Student: How does a binder grip a surface where oily and aromatic side chains sit right beside charged ones? That is the problem posed by this site on a pyridoxamine 5'-phosphate oxidase N-terminal domain-containing protein from Microthrix.

The target sequence is: MAGNRRDQIRMSDDEQAEFLGGRRSMQVATHGKDGTIHLVAMWYGFEEGRPAFETFARSQKVANLRRDANITVLVEDGDSYETLRGVQIVGRAELIEEGDPRVIDIAESVVGRYIETSSAQERRAVAEAMSNKRAAVVVHADKVVTWDHHKLGGAY

The starting design, an 86-residue minibinder, is: SHREAFDRVMAVIEDIYDELLADSEKPASIILLNYQNIDPDDPVEDIADSVLNLLGYIHRTNPDDPVVARIYRDFGEYRAEVKRAQ

Modelled complex:
Amino acid sequence: MAGNRRDQIRMSDDEQAEFLGGRRSMQVATHGKDGTIHLVAMWYGFEEGRPAFETFARSQKVANLRRDANITVLVEDGDSYETLRGVQIVGRAELIEEGDPRVIDIAESVVGRYIETSSAQERRAVAEAMSNKRAAVVVHADKVVTWDHHKLGGAY
Amino acid sequence: SHREAFDRVMAVIEDIYDELLADSEKPASIILLNYQNIDPDDPVEDIADSVLNLLGYIHRTNPDDPVVARIYRDFGEYRAEVKRAQ
Repeated sequence: MAGNRRDQIRMSDDEQAEFLGGRRSMQVATHGKDGTIHLVAMWYGFEEGRPAFETFARSQKVANLRRDANITVLVEDGDSYETLRGVQIVGRAELIEEGDPRVIDIAESVVGRYIETSSAQERRAVAEAMSNKRAAVVVHADKVVTWDHHKLGGAY
Repeated sequence: SHREAFDRVMAVIEDIYDELLADSEKPASIILLNYQNIDPDDPVEDIADSVLNLLGYIHRTNPDDPVVARIYRDFGEYRAEVKRAQ
């Protein structure tokens, strides 16, 4: 990280929450066997303000997290230097097993963020229907790094 | 191979999405979440089971839609094929 500009471009807590609350994909990195890195994009939601997602219980990322709970996630956007934004979270994964009611709760959060539904009842019903064979993952942050290049000063 | 089976199930899901979208926007959008959160390494049987479960929900909530009924029936037959090949 470049030390000179880190403080200038850091997001406030409110800016971070607003950015993470947008409709963006989250890149999820987990440790594979033999030191390989597994990386996938996930649509995500929240459990008590923590990023969370649902995924197949038999997926590679779940197998990785059973062996090693370390997880790194990244949400970012921007297509030029002046518009780059991101939130990186390094932390620990909490694995919510298939069948735990929290899986449906997390799935409902995801549904509500990315899919139009007509009512809270429909949102819940879709979440229940899509949770088949799924576990969920909750990210507990150890370190959060943020940047928002819109904060860089310059001539108006 | 796993790759061939995965590519096929994804193509079938994409065709279903297109047919549902031409028929009705809301059922199509419900399928989209399954599509987006599927990874190349996911078990094909689990993908098919999940999609069939969502199509069952869509069918139950759109009982008079003949396009939905056909898609649900046809995917049930496809899912049975997937299980036999595994």

Tutor: It has to cover the nonpolar patches without stranding the charges, here using its second and third helices and the loop between them. Every structure and binding outcome we discuss is computed, not measured.

Student: The binder's loop residue D42 rests against the target's F56. Evaluate the predicted effect of D42→W on affinity.

Tutor: Predicted affinity falls sharply, and the variant has no reliably modelled placement on the target. An aromatic partner for F56 sounds attractive, but tryptophan may be too bulky for this loop. The starting design stays.

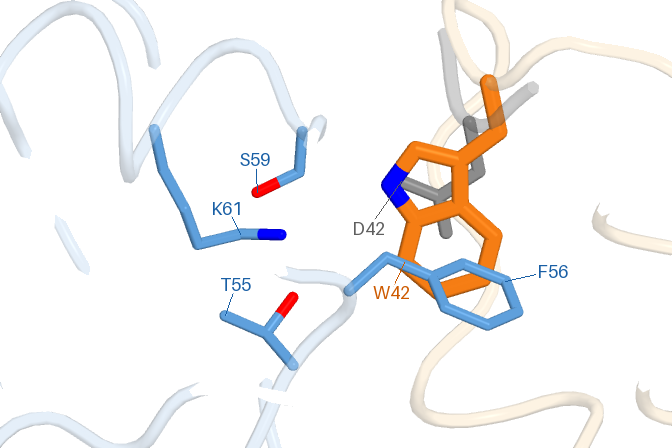
D42→W near the target's F56, S59 and K61, with the old side chain gray, the new one orange and target residues blue. Here and below, any dashes link polar atoms that lie close in one sampled model; the discussion ignores those that don't recur across predictions.

Student: N53, on the binder's third helix, touches the target's N132. Is N53→H predicted to strengthen binding?

Tutor: Yes, it strengthens modelled binding. H53 keeps the contact with N132 and also reaches the target's A129, while the binder's D41 now meets the target's Q60. The ring probably covers more surface while staying polar enough for its neighbor. This becomes the best design so far.

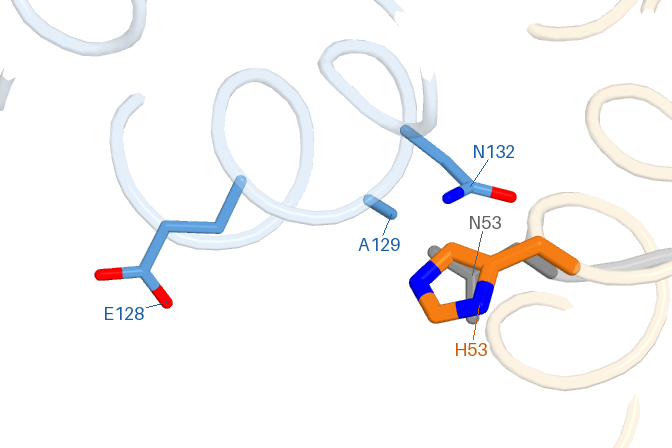
N53→H beside the target's E128, A129 and N132.

Student: Next door, the binder's L54 lies against the target's A129 and M130. Assess whether L54→Y is likely to gain or lose affinity.

Tutor: It is predicted to lose affinity, so leucine stays. Tyrosine touches the same residues, and the binder's N34 gains a hydrogen bond to the target's R134. However, binder L33 leaves target V111, and binder D46 loses its salt bridge to target K133. The larger ring may nudge the interface out of place.

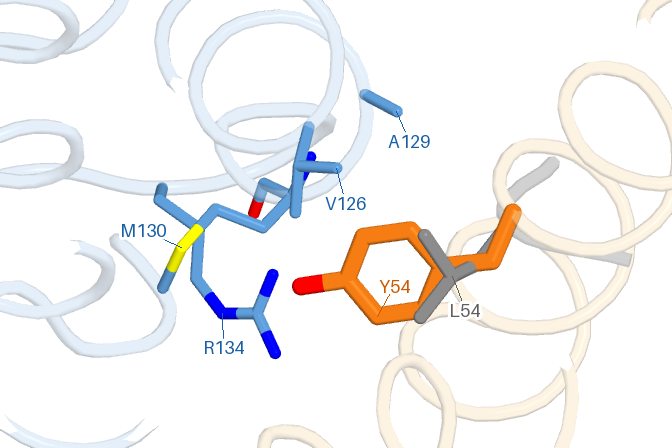
L54→Y with the target's V126, A129, M130 and R134.

Student: S50, on the same binder helix, touches the target's F56 and hydrogen-bonds to its R134. Does S50→F show enhanced predicted affinity over the best design so far?

Tutor: No, predicted affinity is greatly diminished. Phenylalanine contacts the target's F56, M130 and R134, and the binder's D39 picks up contacts with target H38 and K61, but the hydroxyl's hydrogen bond is gone. Either crowding or that lost bond could be responsible. Serine stays.

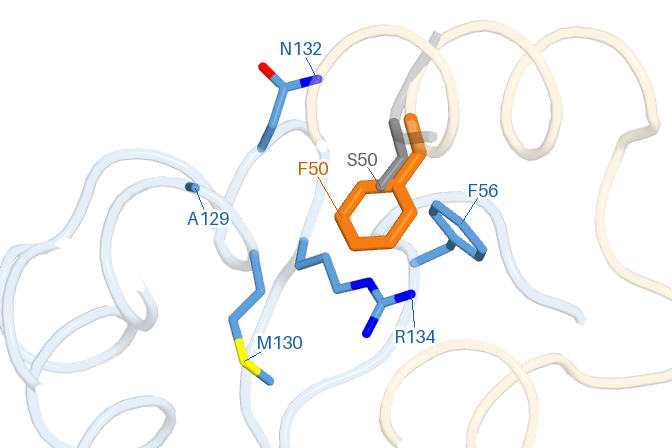
S50→F among the target's F56, A129, M130, N132 and R134.

Student: The binder's D46, also on the third helix, touches the target's F56 and forms salt bridges with its R58 and K133. How does modelled binding shift, if at all, with D46→A?

Tutor: It shifts far downward in the prediction, and no trustworthy bound arrangement emerges. Alanine cannot pair with those positive side chains, which suggests the carboxylate helps anchor the binder. D46 is kept.

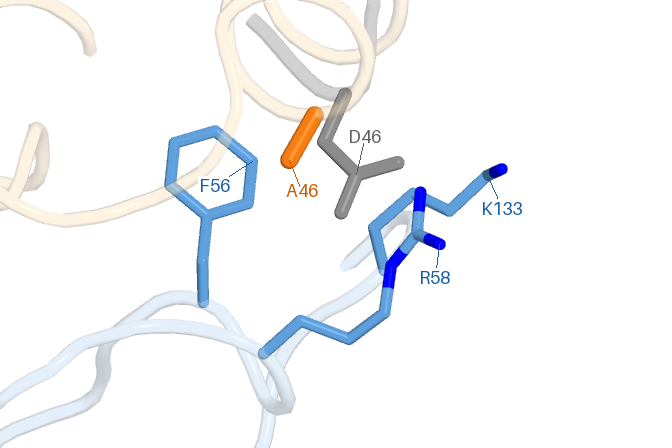
D46→A, laid onto the earlier design's pose, with the target's F56, R58 and K133.

Student: The binder's neighboring I47 also leans on the target's F56. Suppose I47→W were present. Would you expect a poorer binder?

Tutor: Yes, a much poorer one is predicted, again without a dependable docking position. There are no new contacts to interpret, but a space that suits isoleucine may not accommodate an indole ring. Isoleucine stays.

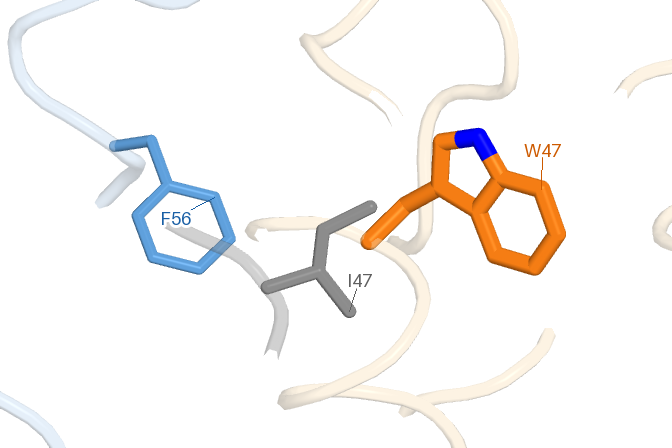
I47→W next to the target's F56.

Student: In the best design so far, N34 on the second helix only grazes the target's M130 and R134. Evaluate the predicted effect of N34→F.

Tutor: Predicted affinity increases. F34 settles against the target's F56 and R134, plausibly filling an underused space with a ring that suits both an aromatic neighbor and arginine's flat, charged end. Binder I30 also gains target I115, binder L33 gains target V110, and binder S50 switches its hydrogen bonding from R134 to the target's N132. The best design so far now carries N53→H + N34→F.

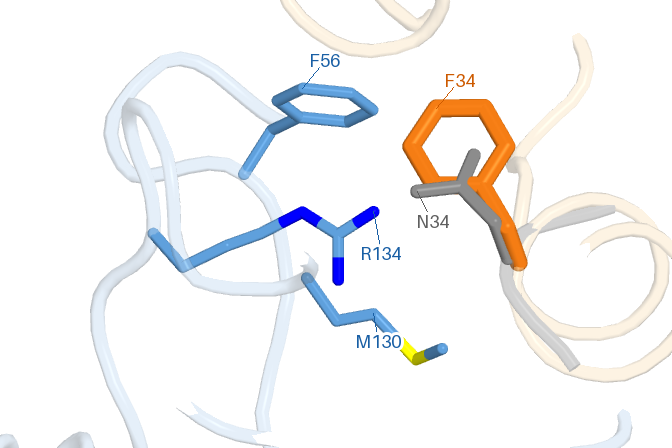
N34→F with the target's F56, M130 and R134.

Student: Y57, on the binder's third helix, covers the target's A125, V126 and A129. Is Y57→K predicted to strengthen binding?

Tutor: No, modelled binding gets much weaker. Lysine retains only A129, and the binder's L32 loses touch with the target's W43. A flexible, charged chain is probably a poor cover for this nonpolar stretch of helix. Tyrosine stays.

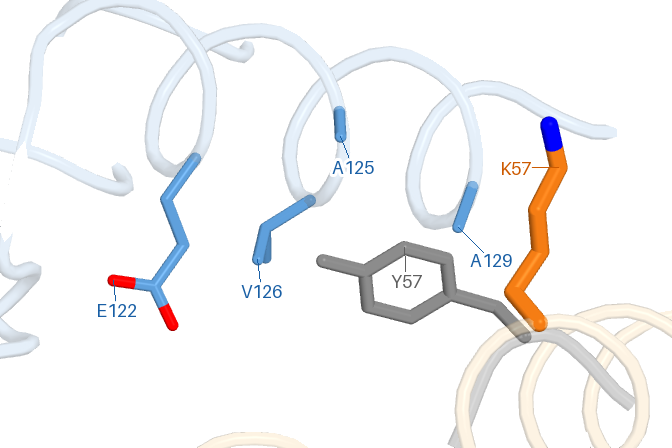
Y57→K near the target's E122, A125, V126 and A129.

Student: The binder's S50 now touches the target's F56 and hydrogen-bonds to its N132, including the backbone. Assess whether S50→A is likely to gain or lose affinity.

Tutor: Likely neither; predicted affinity holds, and serine stays. Alanine keeps the F56 contact without the hydrogen bonds, so the hydroxyl appears dispensable here. That points to bulk as the trouble with phenylalanine at this position, although that trial preceded N34→F.

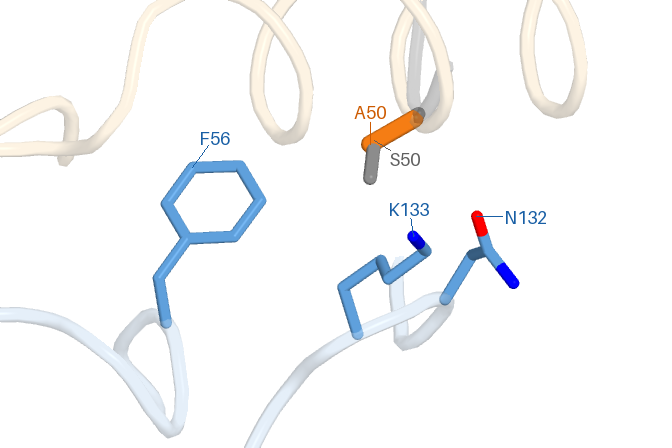
S50→A beside the target's F56, N132 and K133.

Student: L33, on the binder's second helix, nestles among the target's W43, V110, V111, I115 and M130. Does L33→I show enhanced predicted affinity?

Tutor: No, predicted affinity is diminished, so leucine remains. Isoleucine keeps those partners and adds the target's Y114, while binder I30 loses target I115. The contacts alone don't clearly explain the drop. Branching closer to the backbone may suit the pocket or the helix less well.

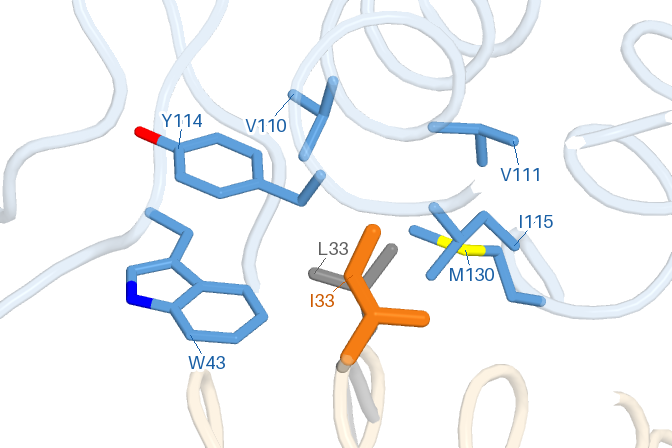
L33→I among the target's W43, V110, V111, Y114, I115 and M130.

Student: Back to the binder's Y57, over the target's A125, V126 and A129. How does modelled binding shift with Y57→H?

Tutor: It doesn't shift appreciably in the prediction. Histidine covers the same residues, which lysine did not, so a flat ring seems to matter more than tyrosine's hydroxyl. With no clear gain, tyrosine is retained.

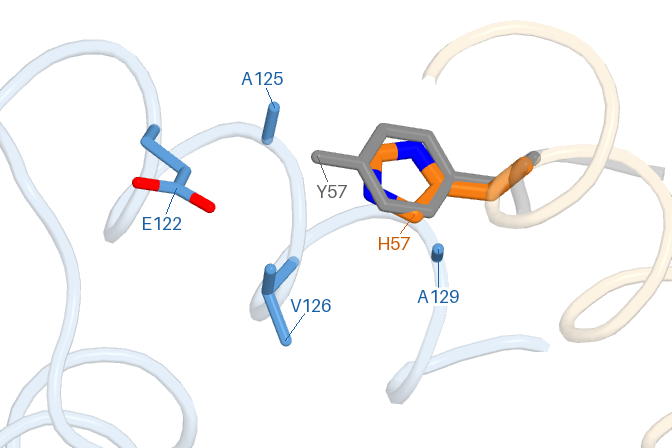
Y57→H near the target's E122, A125, V126 and A129.

Student: Take the binder's L33 again, in its pocket of target W43, V110, V111, I115 and M130. Suppose L33→S were present. Would you expect a poorer binder?

Tutor: Yes, the prediction is for a far poorer one. Serine reaches only W43 and I115. Binder I30 also loses I115, and binder L32 loses W43. A small polar group probably leaves this oily pocket underfilled. Together with isoleucine, it suggests that both volume and shape matter, and leucine stays.

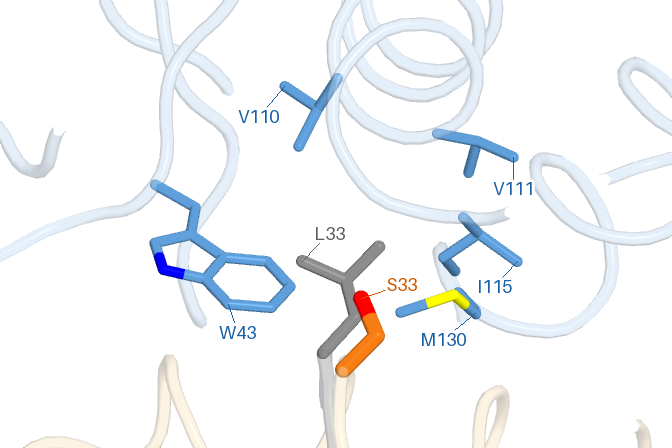
L33→S with the target's W43, V110, V111, I115 and M130.

Student: The binder's L54 still lies on the target's A129 and M130. Evaluate the predicted effect of L54→G.

Tutor: Predicted affinity decreases. Glycine makes no lasting contact with the target. Binder F34 gains target A129, and F34 and binder S50 form hydrogen bonds with target R134, but the binder's K26, I30 and L33 lose packing against the target's E122, I115 and V110, respectively. Glycine may leave a gap and loosen the helix. Since tyrosine also fared worse, a medium-sized nonpolar residue seems to fit, and leucine is kept.

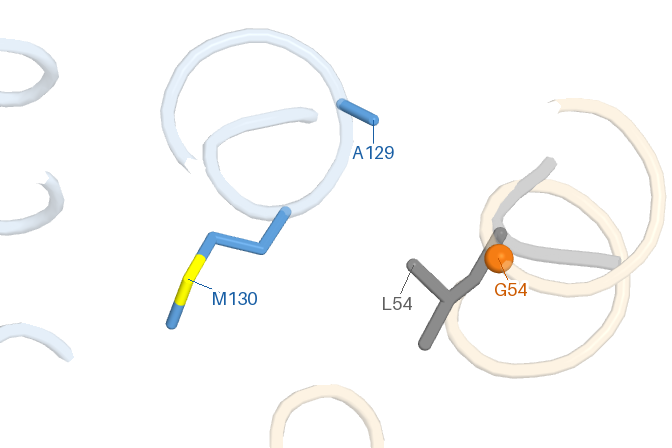
L54→G opposite the target's A129 and M130.

Student: N37, on the binder's second helix, touches the target's M42 and W43 and hydrogen-bonds to the W43 backbone. Is N37→Q predicted to strengthen binding?

Tutor: No, modelled binding stays about the same. The longer amide trades those contacts for a hydrogen bond to the target's R134. Meanwhile binder Q36 hydrogen-bonds to W43, binder L33 gains target Y114, and binder L32 loses W43. The gains and losses may cancel, and asparagine stays.

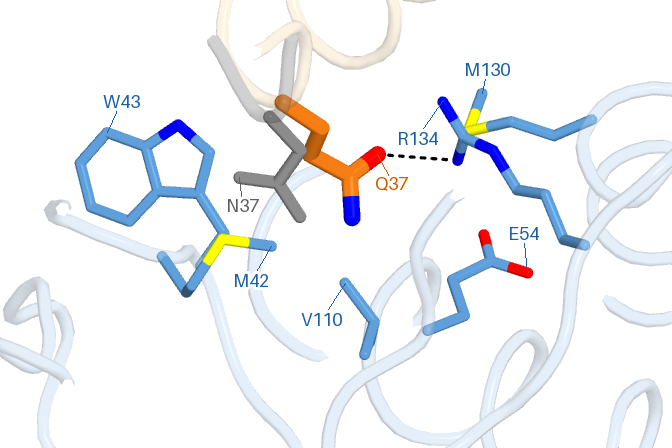
N37→Q with the target's M42, W43, E54, V110, M130 and R134.

Student: The binder's adjacent Q36 rests on the target's W43. Assess whether Q36→M is likely to gain or lose affinity.

Tutor: Likely neither; affinity is expected to hold. Methionine rests on W43 too, which suggests that a chain of this length serves with or without a polar tip. Glutamine remains.

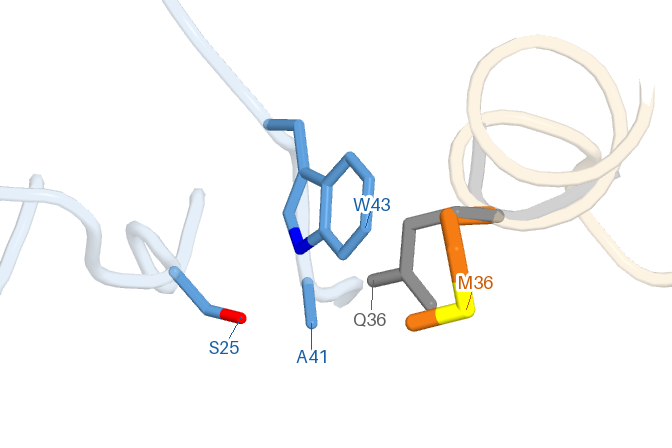
Q36→M near the target's S25, A41 and W43.

Student: D41, in the binder's loop, only brushes the target's H38 and Q60. Does D41→N show enhanced predicted affinity over the best design so far?

Tutor: No, predicted affinity is comparable. Asparagine makes the same faint contacts, so the charge at this peripheral position probably contributes little. The edit is not carried forward.

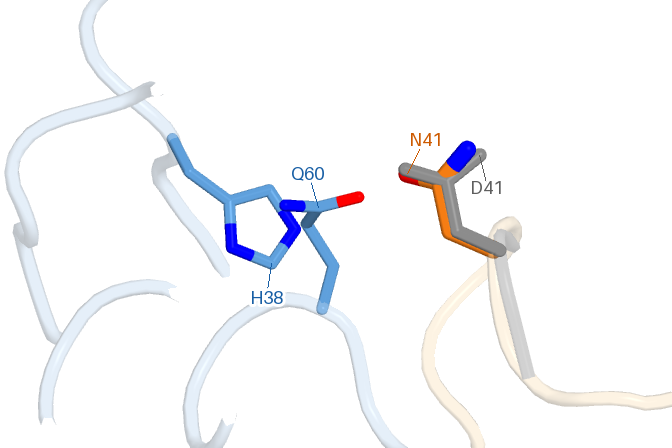
D41→N near the target's H38 and Q60.

Student: Which design is best overall?

Tutor: The one carrying N34→F + N53→H. It is predicted to bind far better than the starting design, and its interface is modelled with confidence.

Its sequence is: SHREAFDRVMAVIEDIYDELLADSEKPASIILLFYQNIDPDDPVEDIADSVLHLLGYIHRTNPDDPVVARIYRDFGEYRAEVKRAQ

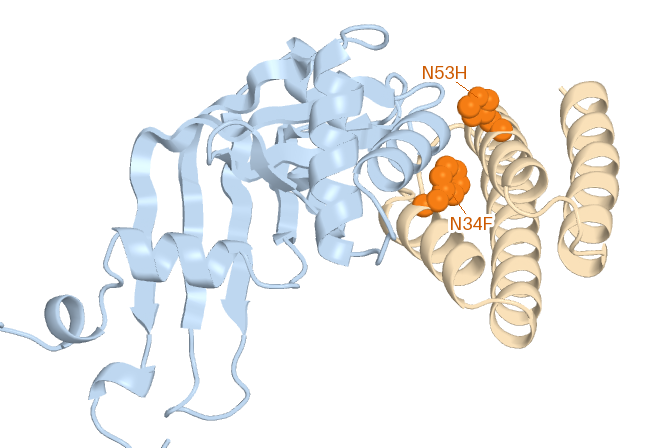
The whole final complex, with the target pale blue, the binder pale orange and the side chains that differ from the start shown as orange spheres.

Student: So what does this target want from a binder?

Tutor: The predictions favor well-fitted nonpolar side chains, supported by an acidic anchor. On the binder's second helix, that means leucine at 33 in the pocket around the target's W43 and M130, and phenylalanine at 34 against the target's F56 and R134. On the third helix, they favor aspartate at 46 between the target's R58 and K133, and a small residue, serine or alanine, at 50. Further along, histidine at 53, leucine at 54 and a tyrosine or histidine ring at 57 cover the target's A125 to N132 stretch.

Binder positions 36, 37 and 41 tolerate the modest substitutions tried, with no predicted gain. The predictions argue against large aromatics at 42, 47, 50 and 54, stripping the side chain from 54, removing the carboxylate at 46, putting lysine at 57, and shrinking or reshaping the leucine at 33. An added ring appears to help where the old residue leaves nearby target surface uncovered, so lying close to the target's F56 is not reason enough to add one.